# A nanobody against the helical face of an Fe-S metabolism protein

The target was a bacterial Fe-S metabolism associated domain-containing protein, possibly a single domain of it. The site lay mainly on helices near its N-terminus, where aromatic and aliphatic side chains sat among charged ones. The binder was a nanobody of 123 residues, numbered sequentially rather than by an antibody scheme.

Target sequence: MSKIEKWRDEFSFLEGNDRLMYIIDLAKNKTSLPVELRTEDRLVKGCMSQIWIDVGLVEDIVRVYYDSDAMITKGITSVICDCFSDISLSEALAITRDDLNQLGIKELLTAQRRNGLSSLIGNIQTRLQRL

Starting nanobody: QVQLQESGGGLVQPGGSLRLSCAASGDFSDDFQMGWYRQAPGHQRELVAVKLQLEHELYTESVKGRFTISRDNARKMVYLQMNSLKPEDTAVYYCNAKSRRRGGRPGEYETYWGQGTQVTVSS

Co-folded model of the target and the binder:
């Protein structure tokens, strides 16, 4: 089962505010990008909250690093980043926005946060293409 | 098609403990979620604890560290161990189950509720 399918199934049994509560809980105790690496180059543009992203390869396996200054944003970012992580570059490049729409997160967000989610996904995909 | 039966409610002094049990029976998929919700008079029903499919647990903030959810998948049972009970925990506690429809699309599920069991925390 893909990571997208695992997250989709996890969220599918939660409704409304319960999903948001879980997303905030996911942000707790997460280890993220070191503070010295919160650079302008890593900042995702087009988001209300600050989100930092970096992507790398370890033996052809994608690693996605992230941080954010807001709990719900950090929780959402952690799930999206996990969907791209610990798989091959070719598998990560094949992930589409339609695949990620299966998660059911987009429908929980305000229009402004939906734009931020779109910017986050695009940033990751652009970084993957440069690898 | 799915029946949920709660047990274990009652009257307890502040600081005391109760253990709630819920048995699920009937015809539902192996891919299901169980949990506990509660409703106090004049309040909306709220999530208390849910056993998530990735073996994660979600608790409402007011019960963290005091309540523990556990699950027996083979017997389709879920339990709620409630420790250090407070008068604010007084409510009807409902078992909840969500089960995927057989042959349904991804993300489709049926929701089932028990009749509820009263928990009263009073001196």
């Amino acid at each position: 089962m893909s990571k997208i399918e695992k997250w989709r199934d996890e969220f599918s049994f939660l409704e409304g505010n319960d999903r948001l509560m879980y997303i905030i809980d996911l942000a707790k105790n997460k280890t993220s990008l070191p503070v010295e690496l919160r650079t302008e180059d890593r900042l995702v543009k087009g988001c209300m909250s600050q989100i930092w992203i970096d992507v790398g390869l370890v033996e052809d396996i994608v690693r996605v690093y992230y941080d954010s200054d807001a709990m719900i944003t950090k929780g959402i970012t952690s799930v999206i980043c996990d969907c791209f992580s610990d798989i091959s570059l070719s598998e990560a490049l094949a992930i589409t926005r339609d695949d990620l729409n299966q998660l059911g997160i987009k429908e929980l967000l305000t229009a402004q946060r939906r734009n931020g989610l779109s910017s986050l996904i695009g940033n990751i995909q652009t970084r993957l293409q440069r690898l | 098609q799915v029946q949920l039966q709660e047990s274990g409610g009652g009257l307890v002094q502040p600081g005391g403990s109760l253990r709630l049990s819920c048995a699920a029976s009937g015809d539902f998929s192996d891919d299901f979620q169980m949990g506990w919700y509660r409703q106090a008079p004049g309040h909306q029903r709220e999530l208390v604890a849910v056993k998530l499919q990735l073996e994660h647990e979600l608790y409402t903030e007011s019960v963290k560290g005091r309540f523990t959810i556990s699950r027996d998948n083979a017997r389709k049972m879920v339990y709620l161990q409630m420790n250090s009970l407070k008068p604010e925990d007084t409510a009807v506690y409902y078992c909840n189950a969500k089960s995927r429809r057989r042959g349904g699309r991804p993300g489709e599920y049926e929701t089932y509720w028990g009749q509820g069991t009263q928990v009263t925390v009073s001196s």

All structures and binding outcomes here were computational predictions, not measurements. Each variant was built on, and compared with, the working design, meaning the best found up to that point.

## The loops around target E10 and F13

The first variant combined F32Y, L52Q, Y109D and T111S. Binder L52 had rested against target E10, L14 and Y22, and Y109 against target S12 and F13, with a hydrogen bond to E15. F32 had grazed target F13, and T111 had no steady contact. Predicted affinity fell sharply, and no reliable pose emerged. Placing polar groups against a partly hydrophobic surface was a plausible cause.

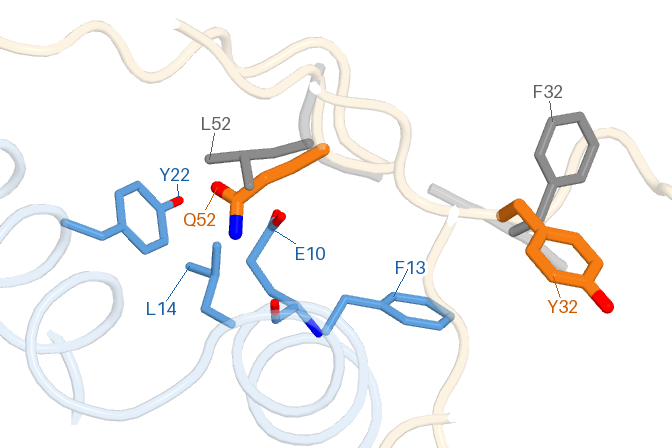
L52Q and F32Y laid onto the earlier pose near target E10, F13, L14 and Y22, with old side chains gray, new ones orange and target residues blue. Here and below, any dashes link polar atoms that lie close in one sampled model; the text goes by what most predictions agree on, which may be fewer bonds.

Next came Q53S, H56N, P106Y and Y109F. Binder Q53 had lain on target F13 and made a backbone hydrogen bond with E10, H56 had brushed target Y22, P106 had touched target R8, and Y109 had met target S12, F13 and E15. The predicted advantage went to the variant, which became the working design. S53 and N56 both hydrogen-bonded to target E10, Y106 covered target R8 and S12, and F109 lay against target F13 and E15. Small polar donors may have suited the E10 carboxylate, although no edit was isolated.

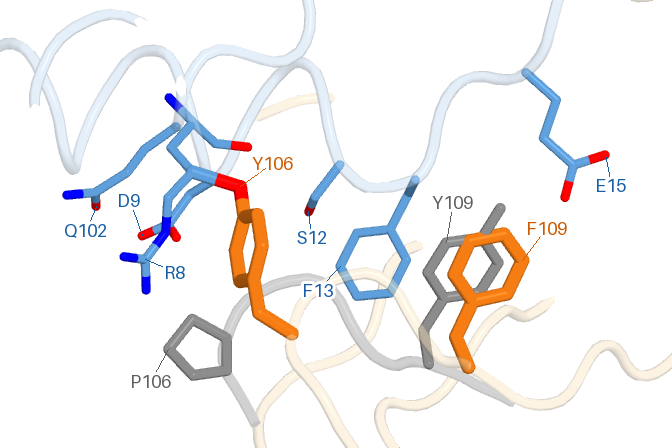
Y109F and P106Y beside target R8, S12, F13 and E15.

Q33A shortened a CDR1 side chain that had leaned on target F13. The outcome was a predicted gain in binding, and the edit was kept. A33 still touched that ring, and binder L52 now reached it too, suggesting that the smaller residue allowed a closer fit.

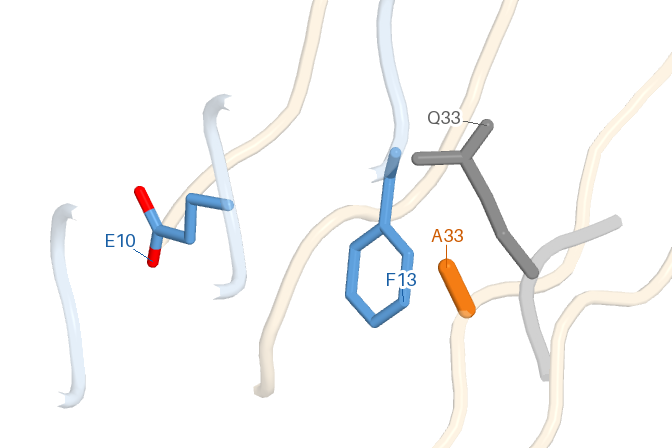
Q33A near target E10 and F13.

F32K, L52P, L54E and K98N followed. Binder L52 had contacted target E10, F13, L14 and Y22, while K98 had lain along target F13 and hydrogen-bonded to its backbone. F32 had only skimmed that residue, and L54 had no steady partner. The modelled interaction suffered badly, leaving no dependable pose. Loss of L52 or K98 was the likeliest reason, since they had supplied the substantial contacts.

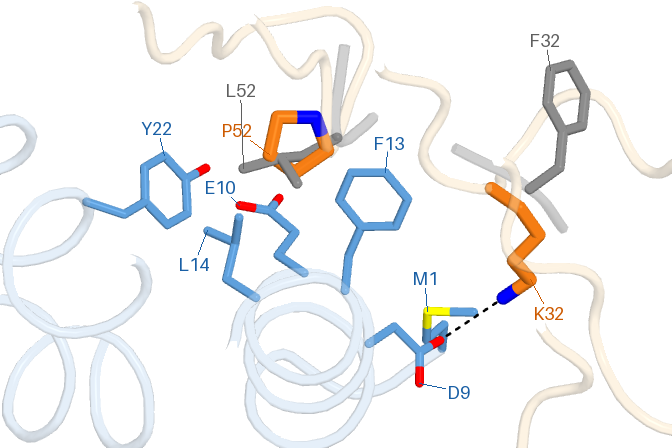
L52P and F32K with target E10, F13, L14 and Y22.

## The hydrophobic patch and the CDR3 edge

Another variant carried V50P, L58F, Y106F and F109I. Binder V50 had grazed target L14, and L58 had spanned target L14, M21, Y22 and D25. Y106 had covered target M1, E5, R8 and D9, and F109 target D9, S12 and F13. Predicted affinity was reduced. The pose shifted: F58 missed target L14, F106 kept only target R8, I109 kept only target F13, and N56 lost target E10. The altered shapes may have unseated the loops.

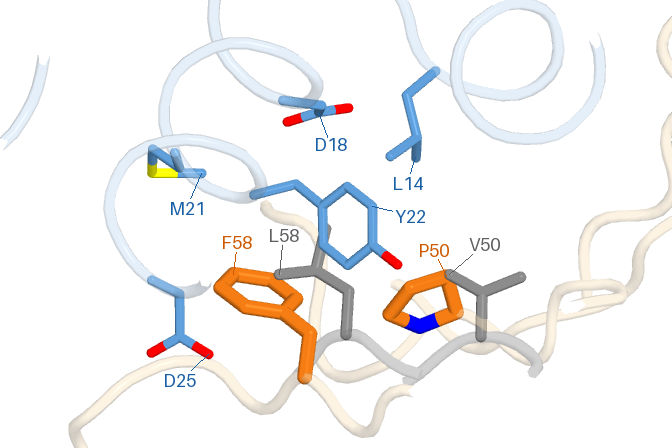
L58F and V50P near target L14, M21, Y22 and D25.

S53R, E57K, K98F and G107H were tried together. Binder S53 had hydrogen-bonded to target E10, and K98 to the target F13 backbone. E57 had lightly touched target Y22 and D25, and G107 target R8, D9 and S12. The prediction favored the working design by a wide margin, and the variant could not be placed with confidence. Added bulk at 53, or a ring unable to donate a hydrogen bond at 98, could have been responsible.

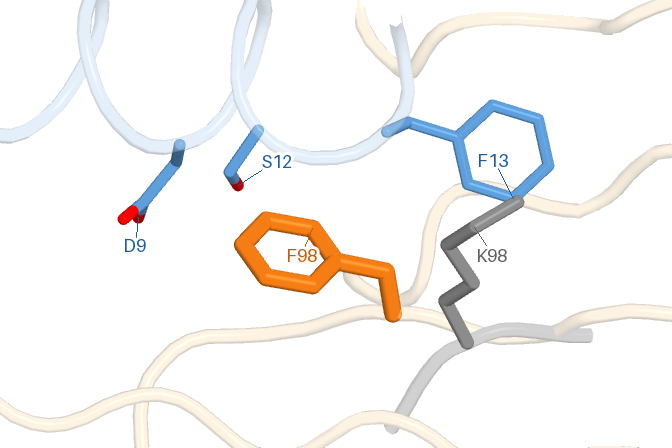
K98F beside target D9, S12 and F13.

L52I, S53A, E55D and K98R were chemically milder edits. Binder L52, S53 and K98 had engaged the surface around target E10 and F13, whereas E55 had no steady contact. The result was a large predicted loss of binding, with no trustworthy pose. This region apparently depended on precise geometry as well as chemical class.

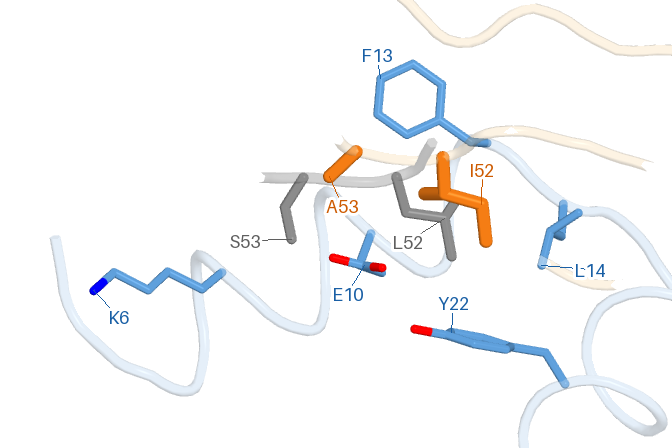
L52I and S53A near target E10, F13, L14 and Y22.

F28Y, D31I, F32I and Y106R altered CDR1 and CDR3. Binder F28 had been free of the target, D31 near the like charge of target D9, F32 at the edge of target F13, and Y106 across target M1, E5, R8 and D9. The computed interaction suffered. I32 settled on target F13, R106 formed a salt bridge with target E5, and the unfavorable charge pair disappeared, so the contacts offered no clear explanation.

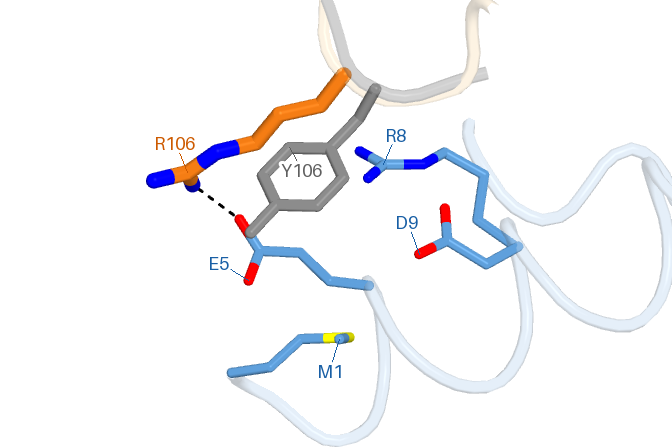
Y106R near target M1, E5, R8 and D9.

In the variant with N56R, L58I, K98I and Y106Q, the replaced residues had respectively engaged target E10, the patch around Y22, F13 and the helix around R8. Modelled affinity dropped steeply. The binder moved to another surface, with R56 pairing with target E40 and I98 meeting target P34 and E36. Changing several anchors together had probably left too little to hold the original pose.

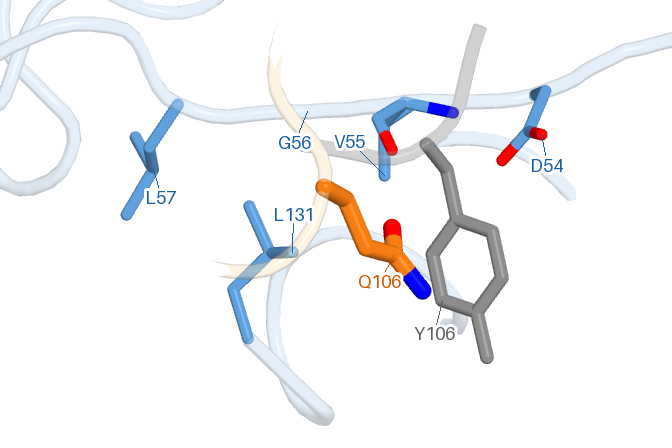
Y106Q near target D54, V55, G56, L57 and L131, with the old binder laid onto the new pose.

## Contacts at target F13, E10 and Y22

K98T alone replaced the lysine that had lain on target F13 and bonded to its backbone. The working design held a large predicted advantage. T98 still touched the ring but made no hydrogen bond. Lysine's long hydrocarbon chain and terminal amine therefore seemed well matched here, consistent with the poor showing of every variant that replaced it.

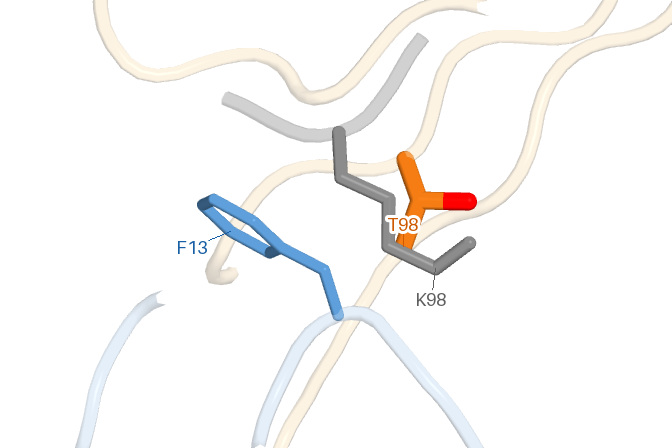
K98T beside target F13.

D31E, N56K, Y59T and Y106L came next. Binder D31 had sat near target D9, N56 had hydrogen-bonded to target E10, Y59 had brushed target M21, and Y106 had covered the helix around target R8. The outcome was a loss of predicted binding. K56 formed a salt bridge with target E10 but also approached the positive target K6, which may have offset the benefit. L106 retained only target R8, and L52 lost target E10.

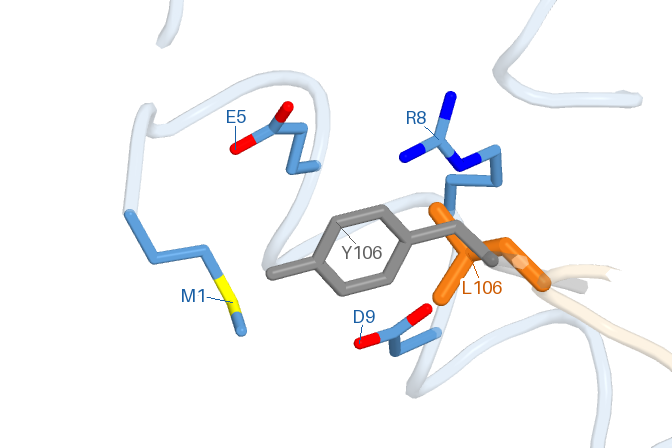
Y106L near target M1, E5, R8 and D9.

L58G removed the side chain spanning target L14, M21, Y22 and D25. The predicted interaction suffered. G58 scarcely reached target Y22 and D25, and new hydrogen bonds from binder Y37 to target D18 and from Y59 to target D25 did not compensate. The patch apparently needed a hydrophobic side chain to cover it.

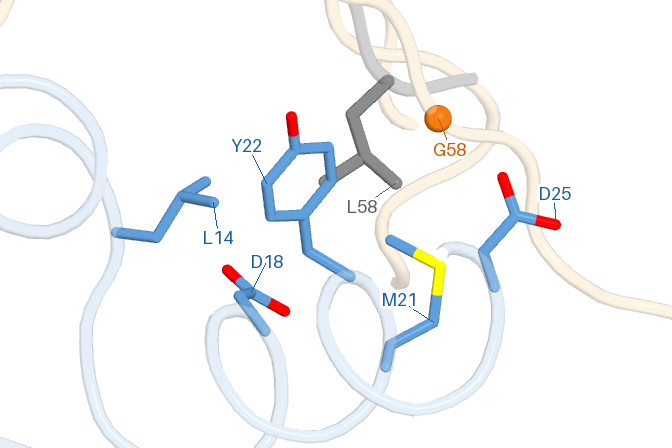
L58G near target L14, M21, Y22 and D25.

F32Q, L58I, Y106P and F109L changed the residues that had grazed target F13, covered the Y22 patch, lain over target R8 and rested on target D9, S12 and F13, respectively. Predicted affinity was essentially unchanged, and the working design stayed. I58 preserved contact with target L14, M21 and Y22, and L109 with target F13, while Q32 and P106 had no steady partners. K98 lost its hydrogen bond, but new ones from binder R100 to target D9 and S12 may have balanced the losses.

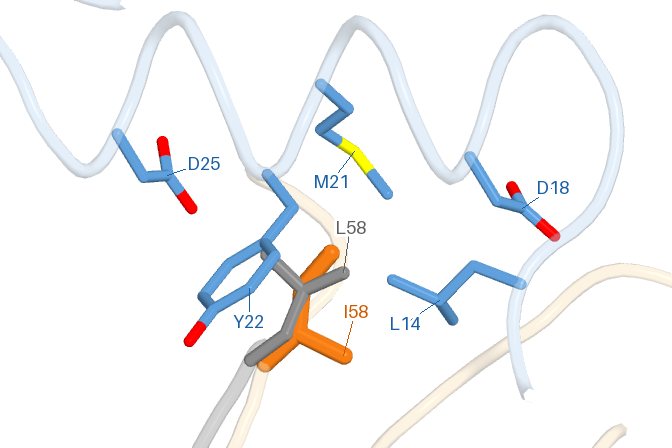
L58I near target L14, M21, Y22 and D25.

## CDR2 and the rim of the interface

L54E and E57T affected CDR2, where L54 had no steady contact and E57 had skirted target Y22 and D25. The computed advantage lay with the variant, and both edits were carried forward. E54 remained free, T57 only brushed target D25, and S53 gained packing against target E10. Removing a negative charge near target D25 may have helped, though the contacts changed little.

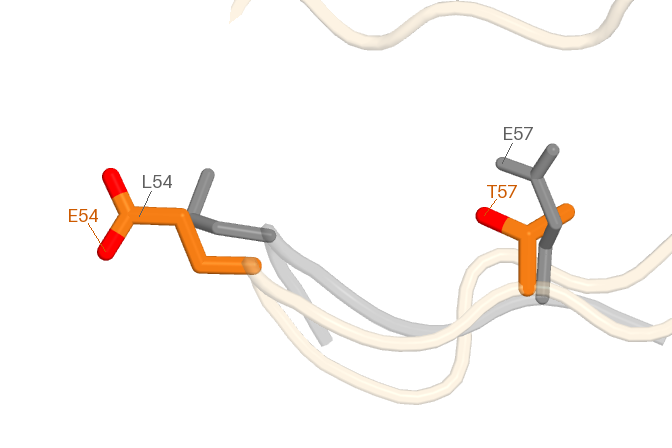
E57T and L54E, with no target residue close enough to be drawn.

S53M replaced the serine that had nestled against target E10 and hydrogen-bonded to it. The outcome was a large loss of predicted binding. M53 touched target F13 and held E10 only through a backbone hydrogen bond. A small hydroxyl-bearing residue seemed to fit best, since variants with glutamine, arginine or alanine here had also fared less well, albeit with other differences.

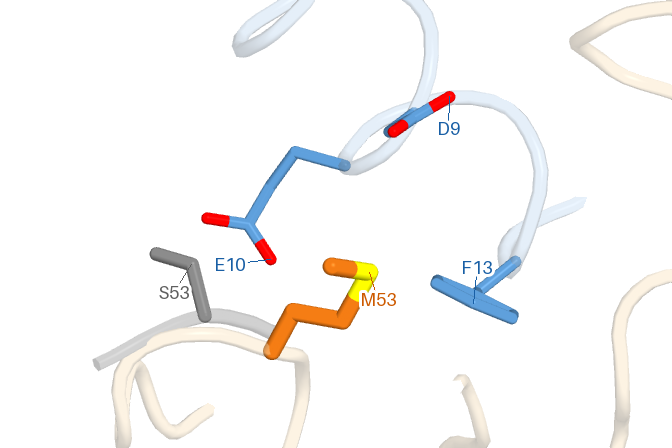
S53M near target D9, E10 and F13.

F32K, S99A, E108Q and T111S involved peripheral binder residues, of which only F32 had even grazed the target, at F13. The modelled interaction benefited, and the variant became the working design. K32 stayed at the fringe of target F13, and the others made no steady contact. The contacts did not explain the gain, although a more positive binder may have suited the acidic site.

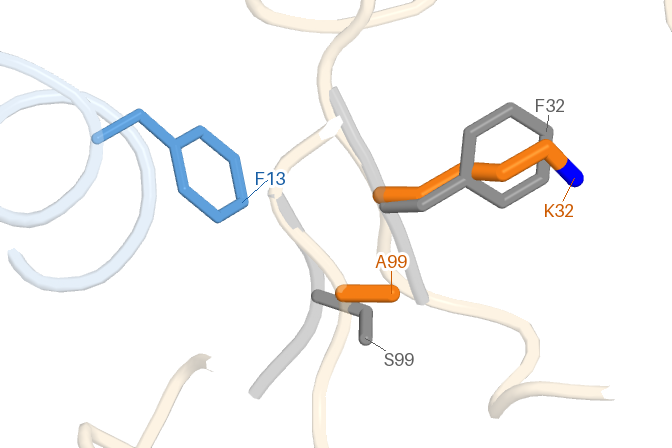
F32K and S99A with target F13.

## What the predictions favored

That last variant was the best overall, with a confidently modelled interface and far better predicted binding than the starting nanobody.

Final nanobody: QVQLQESGGGLVQPGGSLRLSCAASGDFSDDKAMGWYRQAPGHQRELVAVKLSEENTLYTESVKGRFTISRDNARKMVYLQMNSLKPEDTAVYYCNAKARRRGGRYGQFESYWGQGTQVTVSS

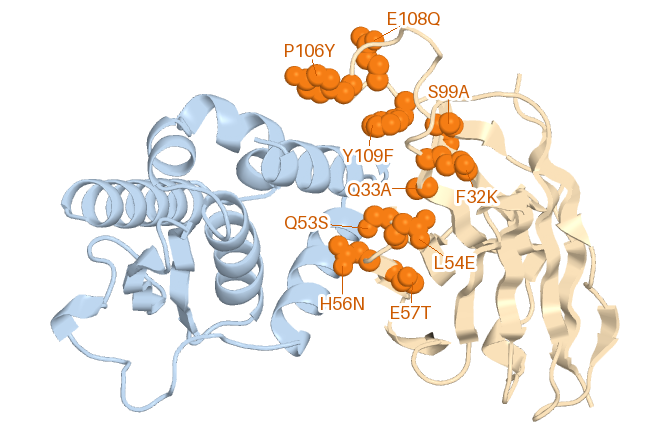
The final complex, with the target pale blue, the binder pale orange and side chains differing from the start shown as orange spheres.

The predictions favored enclosing target F13 with a small A33, hydrophobic L52 and F109, and K98, which also bonded to its backbone. Target E10 was best served by the compact, neutral donors S53 and N56. The patch of target L14, M21 and Y22 called for an aliphatic residue at binder 58, preferably leucine, although isoleucine appeared tolerable. Salt bridges from binder R100, E61 and K64 to target D9, K28 and D25, respectively, bordered this core but were never tested by an edit. Y106 lay on target R8 without appearing indispensable.

The edits most clearly disfavored were shortening K98 to threonine, placing methionine at 53 and stripping the side chain from 58. Replacing L52 also looked risky, though it was never tried alone, and new salt bridges did not by themselves ensure better predicted binding.